# Side-chain replacements in a nanobody against a bacterial helix-turn-helix regulator

A methionine, set in a helix beside a phenylalanine and among charged neighbours, distinguished the site examined here. The target was a bacterial helix-turn-helix transcriptional regulator, and the binder was a 122-residue nanobody (VHH). All structures and binding outcomes were computational predictions, and none was measured experimentally.

Target sequence: METFGQKIKRLRKAKKMTQSELAESVGVDFTYISKIENGKSLRTPAESTIRKLAMFLETDAEELILLAKKVPQNFQETIVDDKLAVDFLRIFPKLNETQRGIVEKIIEQAEKSS

Starting nanobody: QVQLQESGGGLVQAGGSLRLSCAASGTTVRINIDGWYRQAPGKERELVASIRSDGLTFYADSVKGRFTISRDNAKNTVYLQMNSLKPEDTAVYYCAVYIRRGGRYGALKAYWGQGTQVTVSS

Folding the sequences together gives this model.
Amino acid sequence: METFGQKIKRLRKAKKMTQSELAESVGVDFTYISKIENGKSLRTPAESTIRKLAMFLETDAEELILLAKKVPQNFQETIVDDKLAVDFLRIFPKLNETQRGIVEKIIEQAEKSS
Amino acid sequence: QVQLQESGGGLVQAGGSLRLSCAASGTTVRINIDGWYRQAPGKERELVASIRSDGLTFYADSVKGRFTISRDNAKNTVYLQMNSLKPEDTAVYYCAVYIRRGGRYGALKAYWGQGTQVTVSS
Repeated sequence: METFGQKIKRLRKAKKMTQSELAESVGVDFTYISKIENGKSLRTPAESTIRKLAMFLETDAEELILLAKKVPQNFQETIVDDKLAVDFLRIFPKLNETQRGIVEKIIEQAEKSS
Repeated sequence: QVQLQESGGGLVQAGGSLRLSCAASGTTVRINIDGWYRQAPGKERELVASIRSDGLTFYADSVKGRFTISRDNAKNTVYLQMNSLKPEDTAVYYCAVYIRRGGRYGALKAYWGQGTQVTVSS
């Protein structure tokens, strides 16, 4: 699985943008993109910075935030206020293949009802 | 060549509203991303709002709830509606458009406007 920095680099190169061009678009210092891509940043970028990166790299913001080891603000709001969501997260790593199949069906059905 | 015409800036009292426009000409290809940036004296340029061709938007925290970005594809124009303006919003506002050159696999290139002054007096 690629790291956050590796994904940023891959997507930037696919868009044929320089690090400076991406930095300008996002509004960060030109060396900041290099530090992120090479894993040399001392701190994970703020959610707002990651959302700007997702904008210009034309990718999904929530997936990119999760890859950066952060929980998107809208997901946090769901988790904090719902005991069922918290309980489900606790047991999710323990689900067997059959139980995972049931969850997949629930998700598919919920998406169809929307 | 892609040419951007910004308009709608000016002087306004705090609490007032302005609508910035950026019309793109010189291209028949669809714009992939539109953005509004601003730069106040002595400060670095910051992204204020952007809109992607699929409808995804971004707003800086400082303007969320007060500013709205929108796009009229028929006029090839992006707008920034600025409500409840504050003196801190005083800056030169720049339009940027991002266009993929050379087909779907081509480079995404940015084109920048000349800037329009927005001044909010207390």

Residues were numbered sequentially along each chain, without an antibody numbering scheme. Each step modified the incumbent, meaning the best design up to that point, and was judged against it. The starting nanobody could not be placed reliably on the target, so its contacts were undefined.

## CDR2 position 58 and the CDR3 loop

Step 1 made the replacement Phe58→Tyr in CDR2, adding a hydroxyl to a ring with no assigned partner. The variant was predicted to bind on par with the incumbent and was not retained. Tyr58 lay against target Arg51 and Lys52, but these contacts brought no evident advantage.

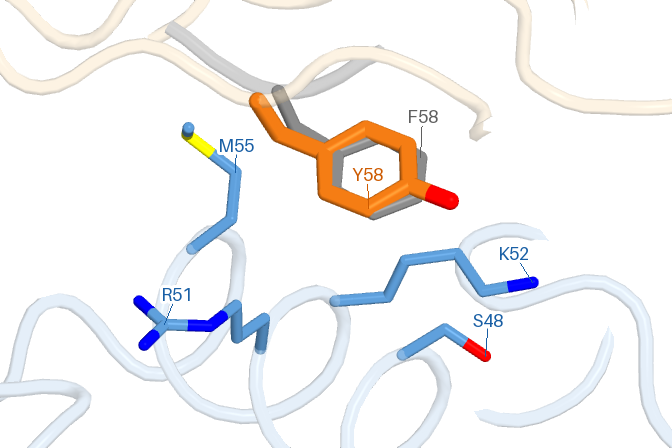
Phe58→Tyr is shown with the old side chain in gray, the new one in orange, and target Ser48, Arg51, Lys52 and Met55 in blue. Dashes in these pictures mark polar contacts in a single prediction; the discussion ignores those that don't recur across predictions.

Step 2 introduced Arg100→Tyr in CDR3, exchanging a cation of undetermined contacts for a neutral aromatic residue. The replacement weakened predicted binding. The pose remained uncertain and offered no structural explanation.

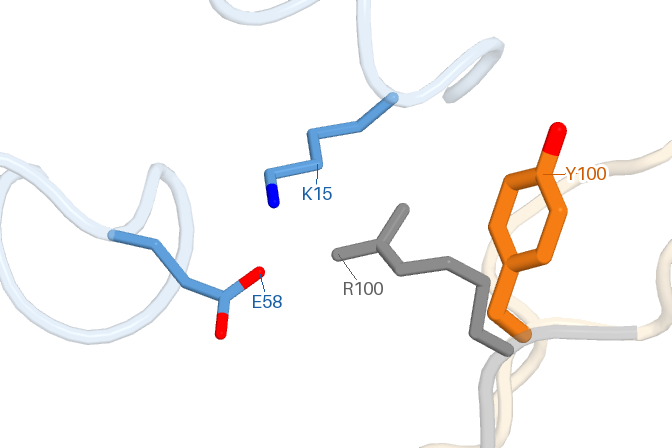
Arg100→Tyr is shown with target Lys15 and Glu58.

Step 3 combined Phe58→His in CDR2 with Leu108→Arg in CDR3, neither position having established partners. In the predictions, this binder underperformed the incumbent. No dependable pose emerged, and the effects of the two replacements could not be separated.

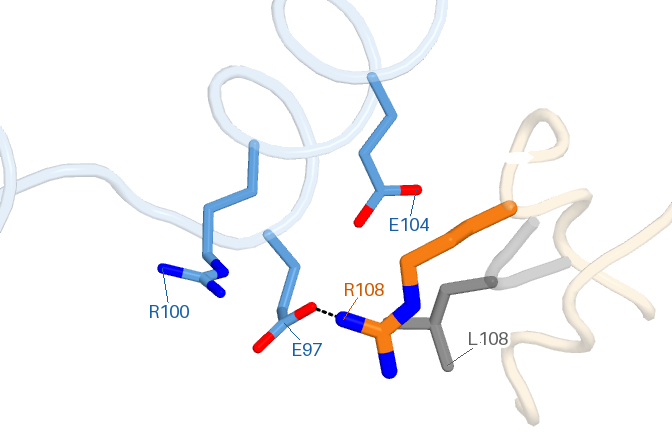
Leu108→Arg is shown with target Glu97, Arg100 and Glu104, the old binder superimposed on the new pose.

Step 4 applied Tyr105→Thr in CDR3, putting a small polar side chain in place of a ring whose surroundings were unresolved. The modelled interaction gained strength, and the variant became the incumbent. The nanobody now adopted a defined pose, with the backbone of Thr105 hydrogen-bonded to target Lys16. Because this bond came from the main chain, the benefit may have arisen from removing bulk and letting the loop settle.

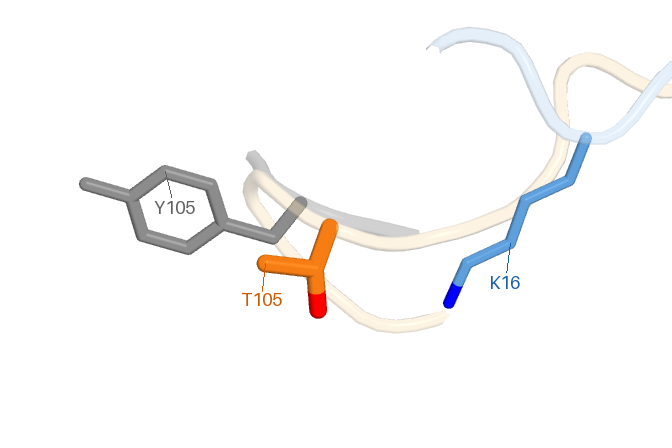
Tyr105→Thr is shown with target Lys16.

## The Met55 helix and the Lys15–Lys16 edge of the target

Step 5 tested Ser50→His in CDR2, where the serine rested against target Met55. The result was a large loss of predicted affinity. The complex no longer had a well-defined arrangement, suggesting that the space beside the methionine could not accept an imidazole ring.

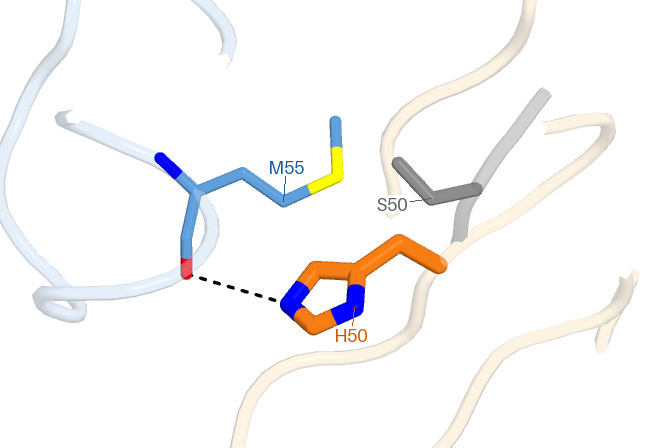
Ser50→His is shown with target Met55.

Step 6 made Phe58→Gln, removing a ring that lay along target Arg51 and Lys52. The complex was expected to form less readily, and its geometry became uncertain. Arginine and lysine have long hydrocarbon stems, which a flat ring probably covered better than a flexible amide could. This reading also fitted the earlier tolerance of tyrosine.

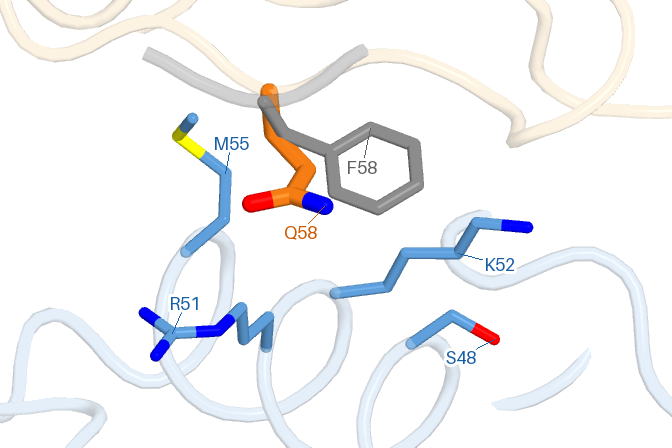
Phe58→Gln is shown with target Ser48, Arg51, Lys52 and Met55.

Step 7 introduced Gly106→Trp at a CDR3 position that only grazed target Lys15 and Lys16. The variant was predicted to bind more weakly than the incumbent. Despite its size, the indole made only marginal contact with target Ala14 and Lys15. Binder Ala107 came to rest on target Lys16, but Thr105 lost its backbone hydrogen bond to that residue. The added bulk apparently shifted the loop while burying little surface.

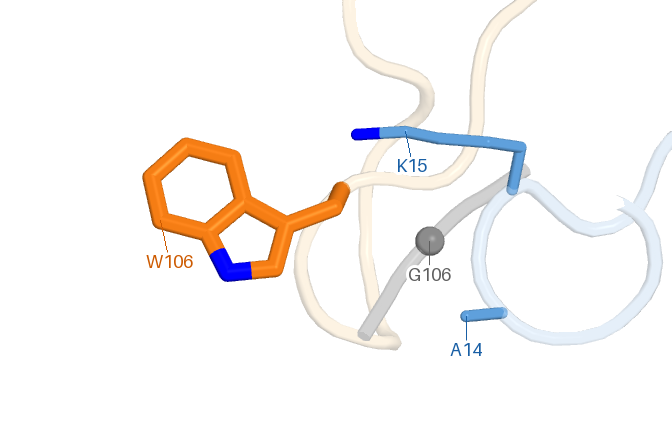
Gly106→Trp is shown with target Ala14 and Lys15, the old binder superimposed on the new pose.

## The target's Met55–Phe56 patch and its borders

Step 8 applied Ile33→Thr in CDR1, where the isoleucine covered target Met55 and Phe56. The replacement greatly weakened predicted binding and left no credible pose. Threonine kept the β-branch but was shorter and carried a hydroxyl, probably a poor match for two nonpolar side chains.

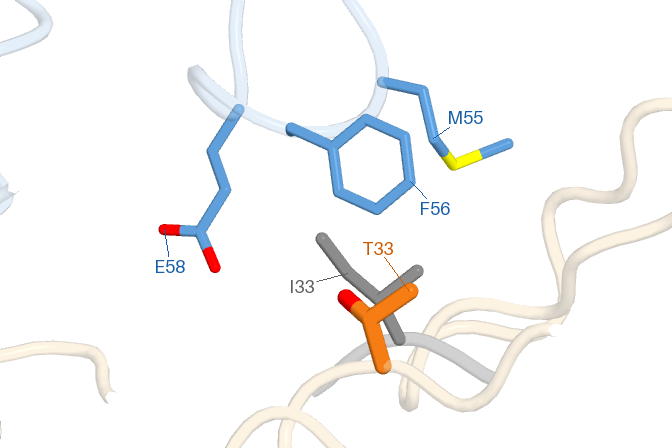
Ile33→Thr is shown with target Met55, Phe56 and Glu58.

Step 9 tested Arg52→Tyr in CDR2. The arginine hydrogen-bonded to the backbone of target Ala54 and Thr59 and leaned on target Met55 and Glu58. In the predictions, the variant fell far short of the incumbent and could not be positioned with confidence. A guanidinium group can donate several hydrogen bonds to carbonyls exposed at a helix end, an arrangement that tyrosine presumably could not reproduce.

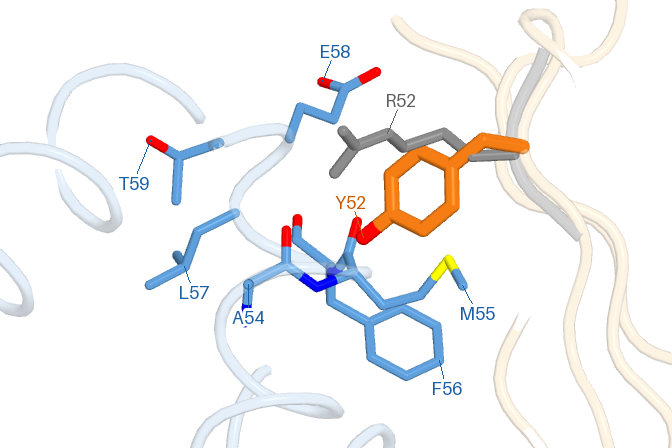
Arg52→Tyr is shown with target Ala54 through Thr59, the variant superimposed on the earlier pose.

Step 10 made Ile33→Val, trimming one carbon from the side chain that met target Met55 and Phe56. The modelled interaction lost strength against the incumbent. Valine still touched both residues, and the penalty was milder than with threonine. The comparison suggested that nonpolar character preserved the pose, while the extra reach of isoleucine improved the fit.

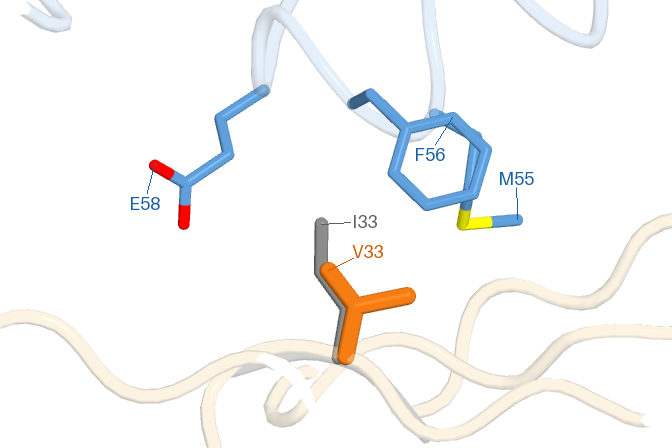
Ile33→Val is shown with target Met55, Phe56 and Glu58.

Step 11 introduced Tyr98→Ala in CDR3, where the tyrosine hydrogen-bonded to target Ser25 and pressed against both that serine and target Phe56. Predicted affinity dropped sharply, and the binding mode became indeterminate. A methyl group could supply neither the hydroxyl nor the ring surface, so a bridge between two target helices was probably lost.

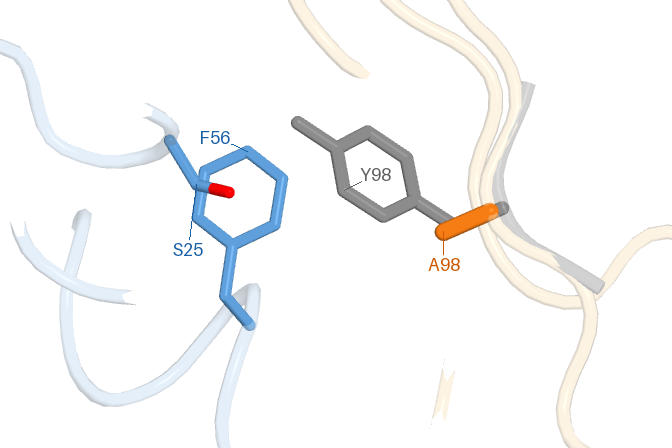
Tyr98→Ala is shown with target Ser25 and Phe56, the variant superimposed on the earlier pose.

## The CDR2 and CDR3 flanks

Step 12 applied Ala107→Met to a CDR3 residue in light contact with target Lys15 and Lys16. The complex was expected to form less readily. No reliable pose was obtained, so crowding by the longer side chain remained only a possible explanation.

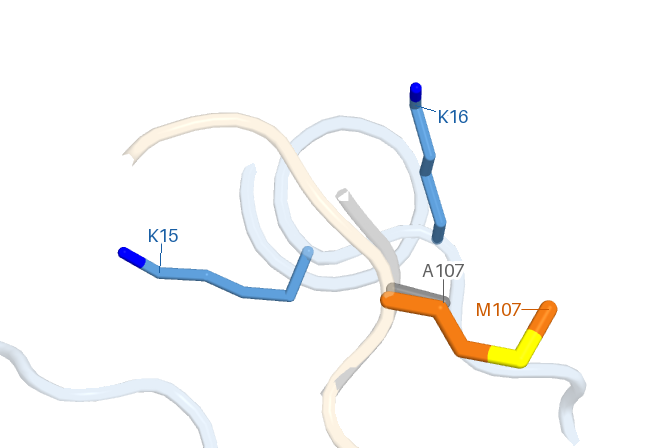
Ala107→Met is shown with target Lys15 and Lys16.

Step 13 tested Leu56→Tyr in CDR2, where the leucine scarcely reached target Met55. The variant was predicted to bind more strongly than the incumbent and was carried forward with Thr105 still in place. Tyr56 packed against target Met55 and Ala61 and hydrogen-bonded to the backbone of target Arg51. Its longer reach and terminal hydroxyl seemed to turn a loose contact into a well-seated one.

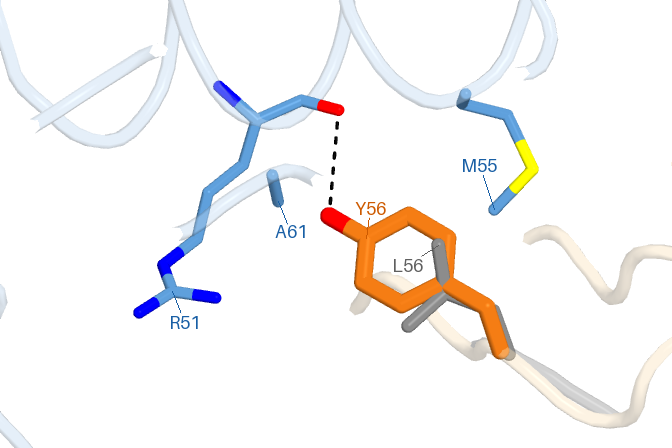
Leu56→Tyr is shown with target Arg51, Met55 and Ala61.

Step 14 paired Ala107→His with Leu108→Asp. In the incumbent, the alanine sat against target Lys16, and the leucine brushed target Lys15, Phe56 and Glu58. Together the replacements severely weakened predicted binding, and the pose was no longer defined. Histidine may have crowded the lysine, or aspartate may have been unfavorable near the target's phenylalanine and glutamate, but neither effect was isolated.

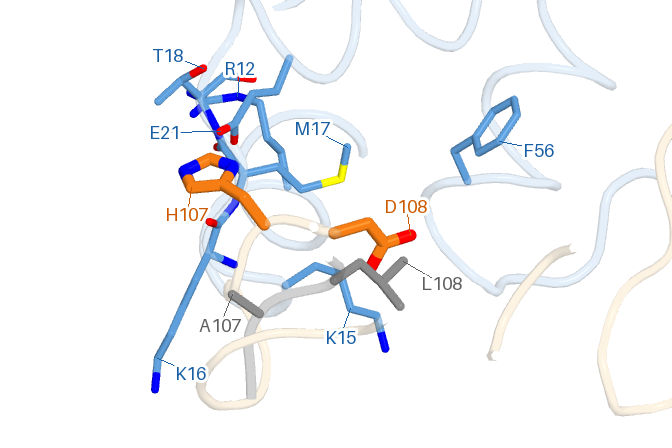
Ala107→His and Leu108→Asp are shown with target residues including Lys15, Lys16, Glu21 and Phe56, the variant superimposed on the earlier pose.

Step 15 combined Asn32→Gly in CDR1 with Gly106→Phe in CDR3. The original residues made glancing contact with target Glu58 and Lys15, respectively. In the predictions, this binder underperformed the incumbent. Gly32 still skimmed target Glu58, and Phe106 hardly engaged target Ala14 and Lys15. Binder Leu108 gained packing against target Lys15, while Thr105 lost its backbone bond to target Lys16. The resemblance to Gly106→Trp suggested that a ring again disturbed the loop, although removing Asn32 may also have contributed.

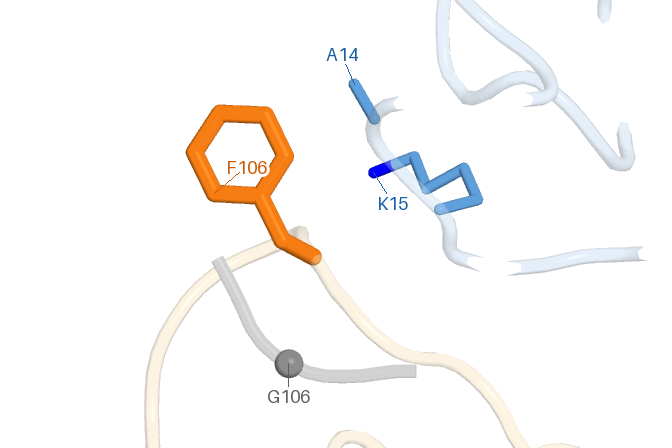
Gly106→Phe is shown with target Ala14 and Lys15.

Step 16 paired Arg100→Tyr with Thr105→Glu. The arginine formed a salt bridge with target Glu58 but lay close to the like charge of target Lys15, and the threonine backbone bonded to target Lys16. The modelled interaction gained strength, and both replacements joined Tyr56 in the incumbent.

Tyr100 hydrogen-bonded to target Lys15 and Glu58 and lay against the latter, while binder Leu108 settled onto target Lys15. Glu105 kept only faint contact with target Lys16. Neutral tyrosine plausibly relieved repulsion while engaging both charged residues, and glutamate may have complemented the nearby lysines. However, Arg100→Tyr alone had been unfavorable in the starting design, so the gain could be assigned only to the pair in this background.

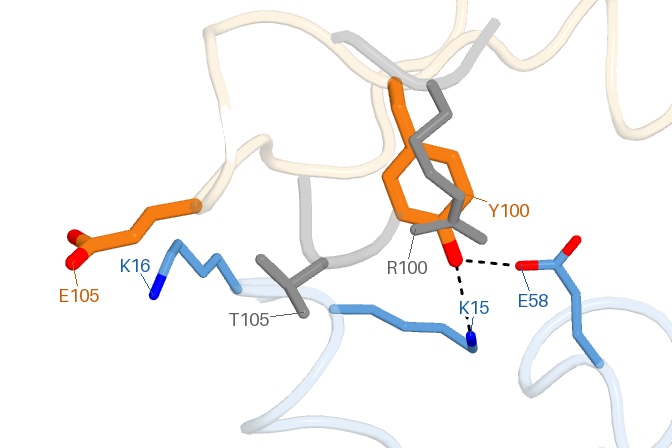
Arg100→Tyr and Thr105→Glu are shown with target Lys15, Lys16 and Glu58.

## CDR2 along the target's Met55 helix

Step 17 introduced Ser50→Asp at the serine abutting target Met55. Predicted affinity fell steeply, and no trustworthy pose remained. Burying a carboxylate against a nonpolar side chain was probably costly. Taken with the histidine variant, this suggested a position with little tolerance for bulk or charge.

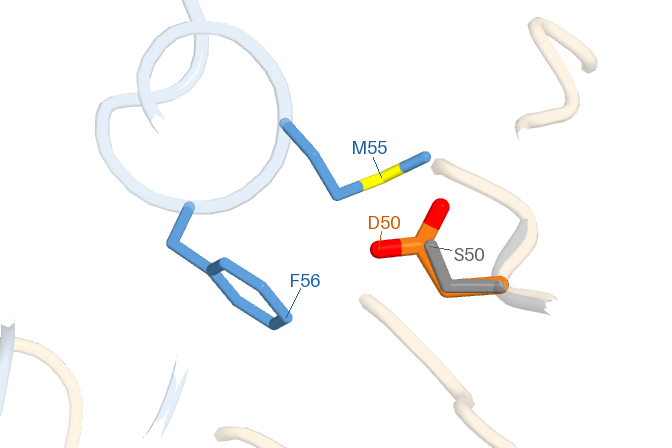
Ser50→Asp is shown with target Met55 and Phe56, the variant superimposed on the earlier pose.

Step 18 repeated Phe58→Tyr, with the phenylalanine now lying against target Ser48, Arg51 and Lys52. The complex was expected to form about as readily as before, and the incumbent was kept. Tyr58 retained packing only with target Lys52, so the contacts did not fully explain the parity. As in step 1, either ring appeared acceptable.

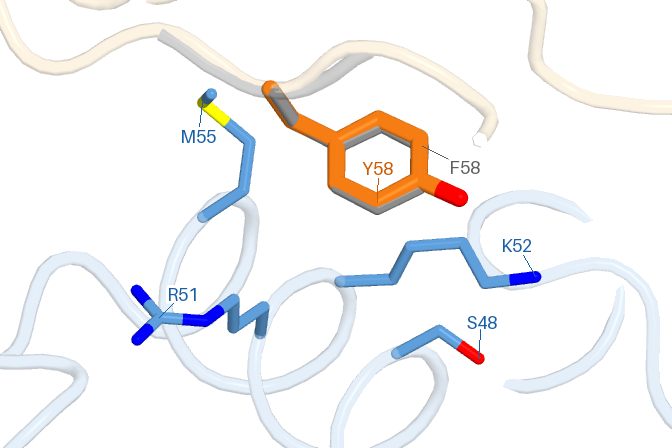
Phe58→Tyr is shown beside target Ser48, Arg51, Lys52 and Met55.

## The interface as a whole

The best design came from step 16 and differed from the start by Leu56→Tyr, Arg100→Tyr and Tyr105→Glu, the last by way of threonine. Its predicted binding was far better than that of the starting nanobody, although confidence in the modelled interface was only moderate.

Final nanobody: QVQLQESGGGLVQAGGSLRLSCAASGTTVRINIDGWYRQAPGKERELVASIRSDGYTFYADSVKGRFTISRDNAKNTVYLQMNSLKPEDTAVYYCAVYIYRGGREGALKAYWGQGTQVTVSS

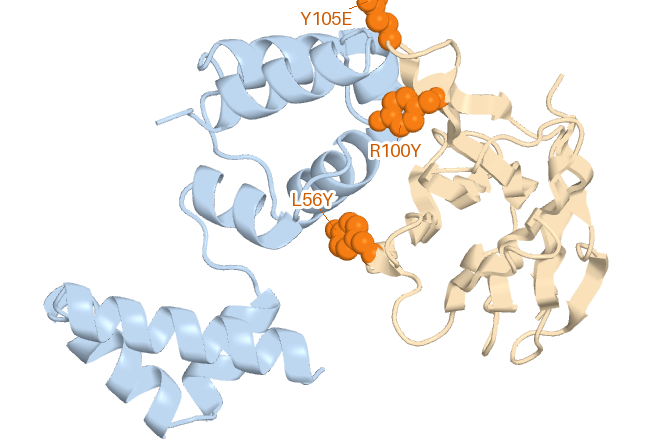
The final complex is shown with the target in pale blue, the binder in pale orange, and side chains that differ from the start as orange spheres.

The predictions favored a closely fitted surface around target Met55 and Phe56. On the binder, this meant a full-sized hydrophobic Ile33, a small uncharged Ser50, Arg52 to bond with the backbone at the helix end, and Tyr98 to span target Ser25 and Phe56. Tyrosine at binder position 56 extended this surface, and either phenylalanine or tyrosine suited position 58.

At the charged edge, the predictions favored binder Tyr100, between target Lys15 and Glu58, in combination with Glu105, and small residues at binder positions 106 and 107. Other modelled contacts were never probed by replacement. Binder Arg45 and Lys109 formed salt bridges with target Glu24 and Glu21, respectively, binder Tyr37 bonded to the backbone of target Ser25, and binder Leu47 covered target Lys52 and Phe56.

The predictions argued most strongly against polarity at binder position 33, bulk or charge at 50, loss of Arg52 or Tyr98, and the His107–Asp108 pair. They also disfavored shortening Ile33, placing glutamine at 58, and enlarging 106 or 107. Aromatic replacements fared best where they both packed against the target and hydrogen-bonded to it.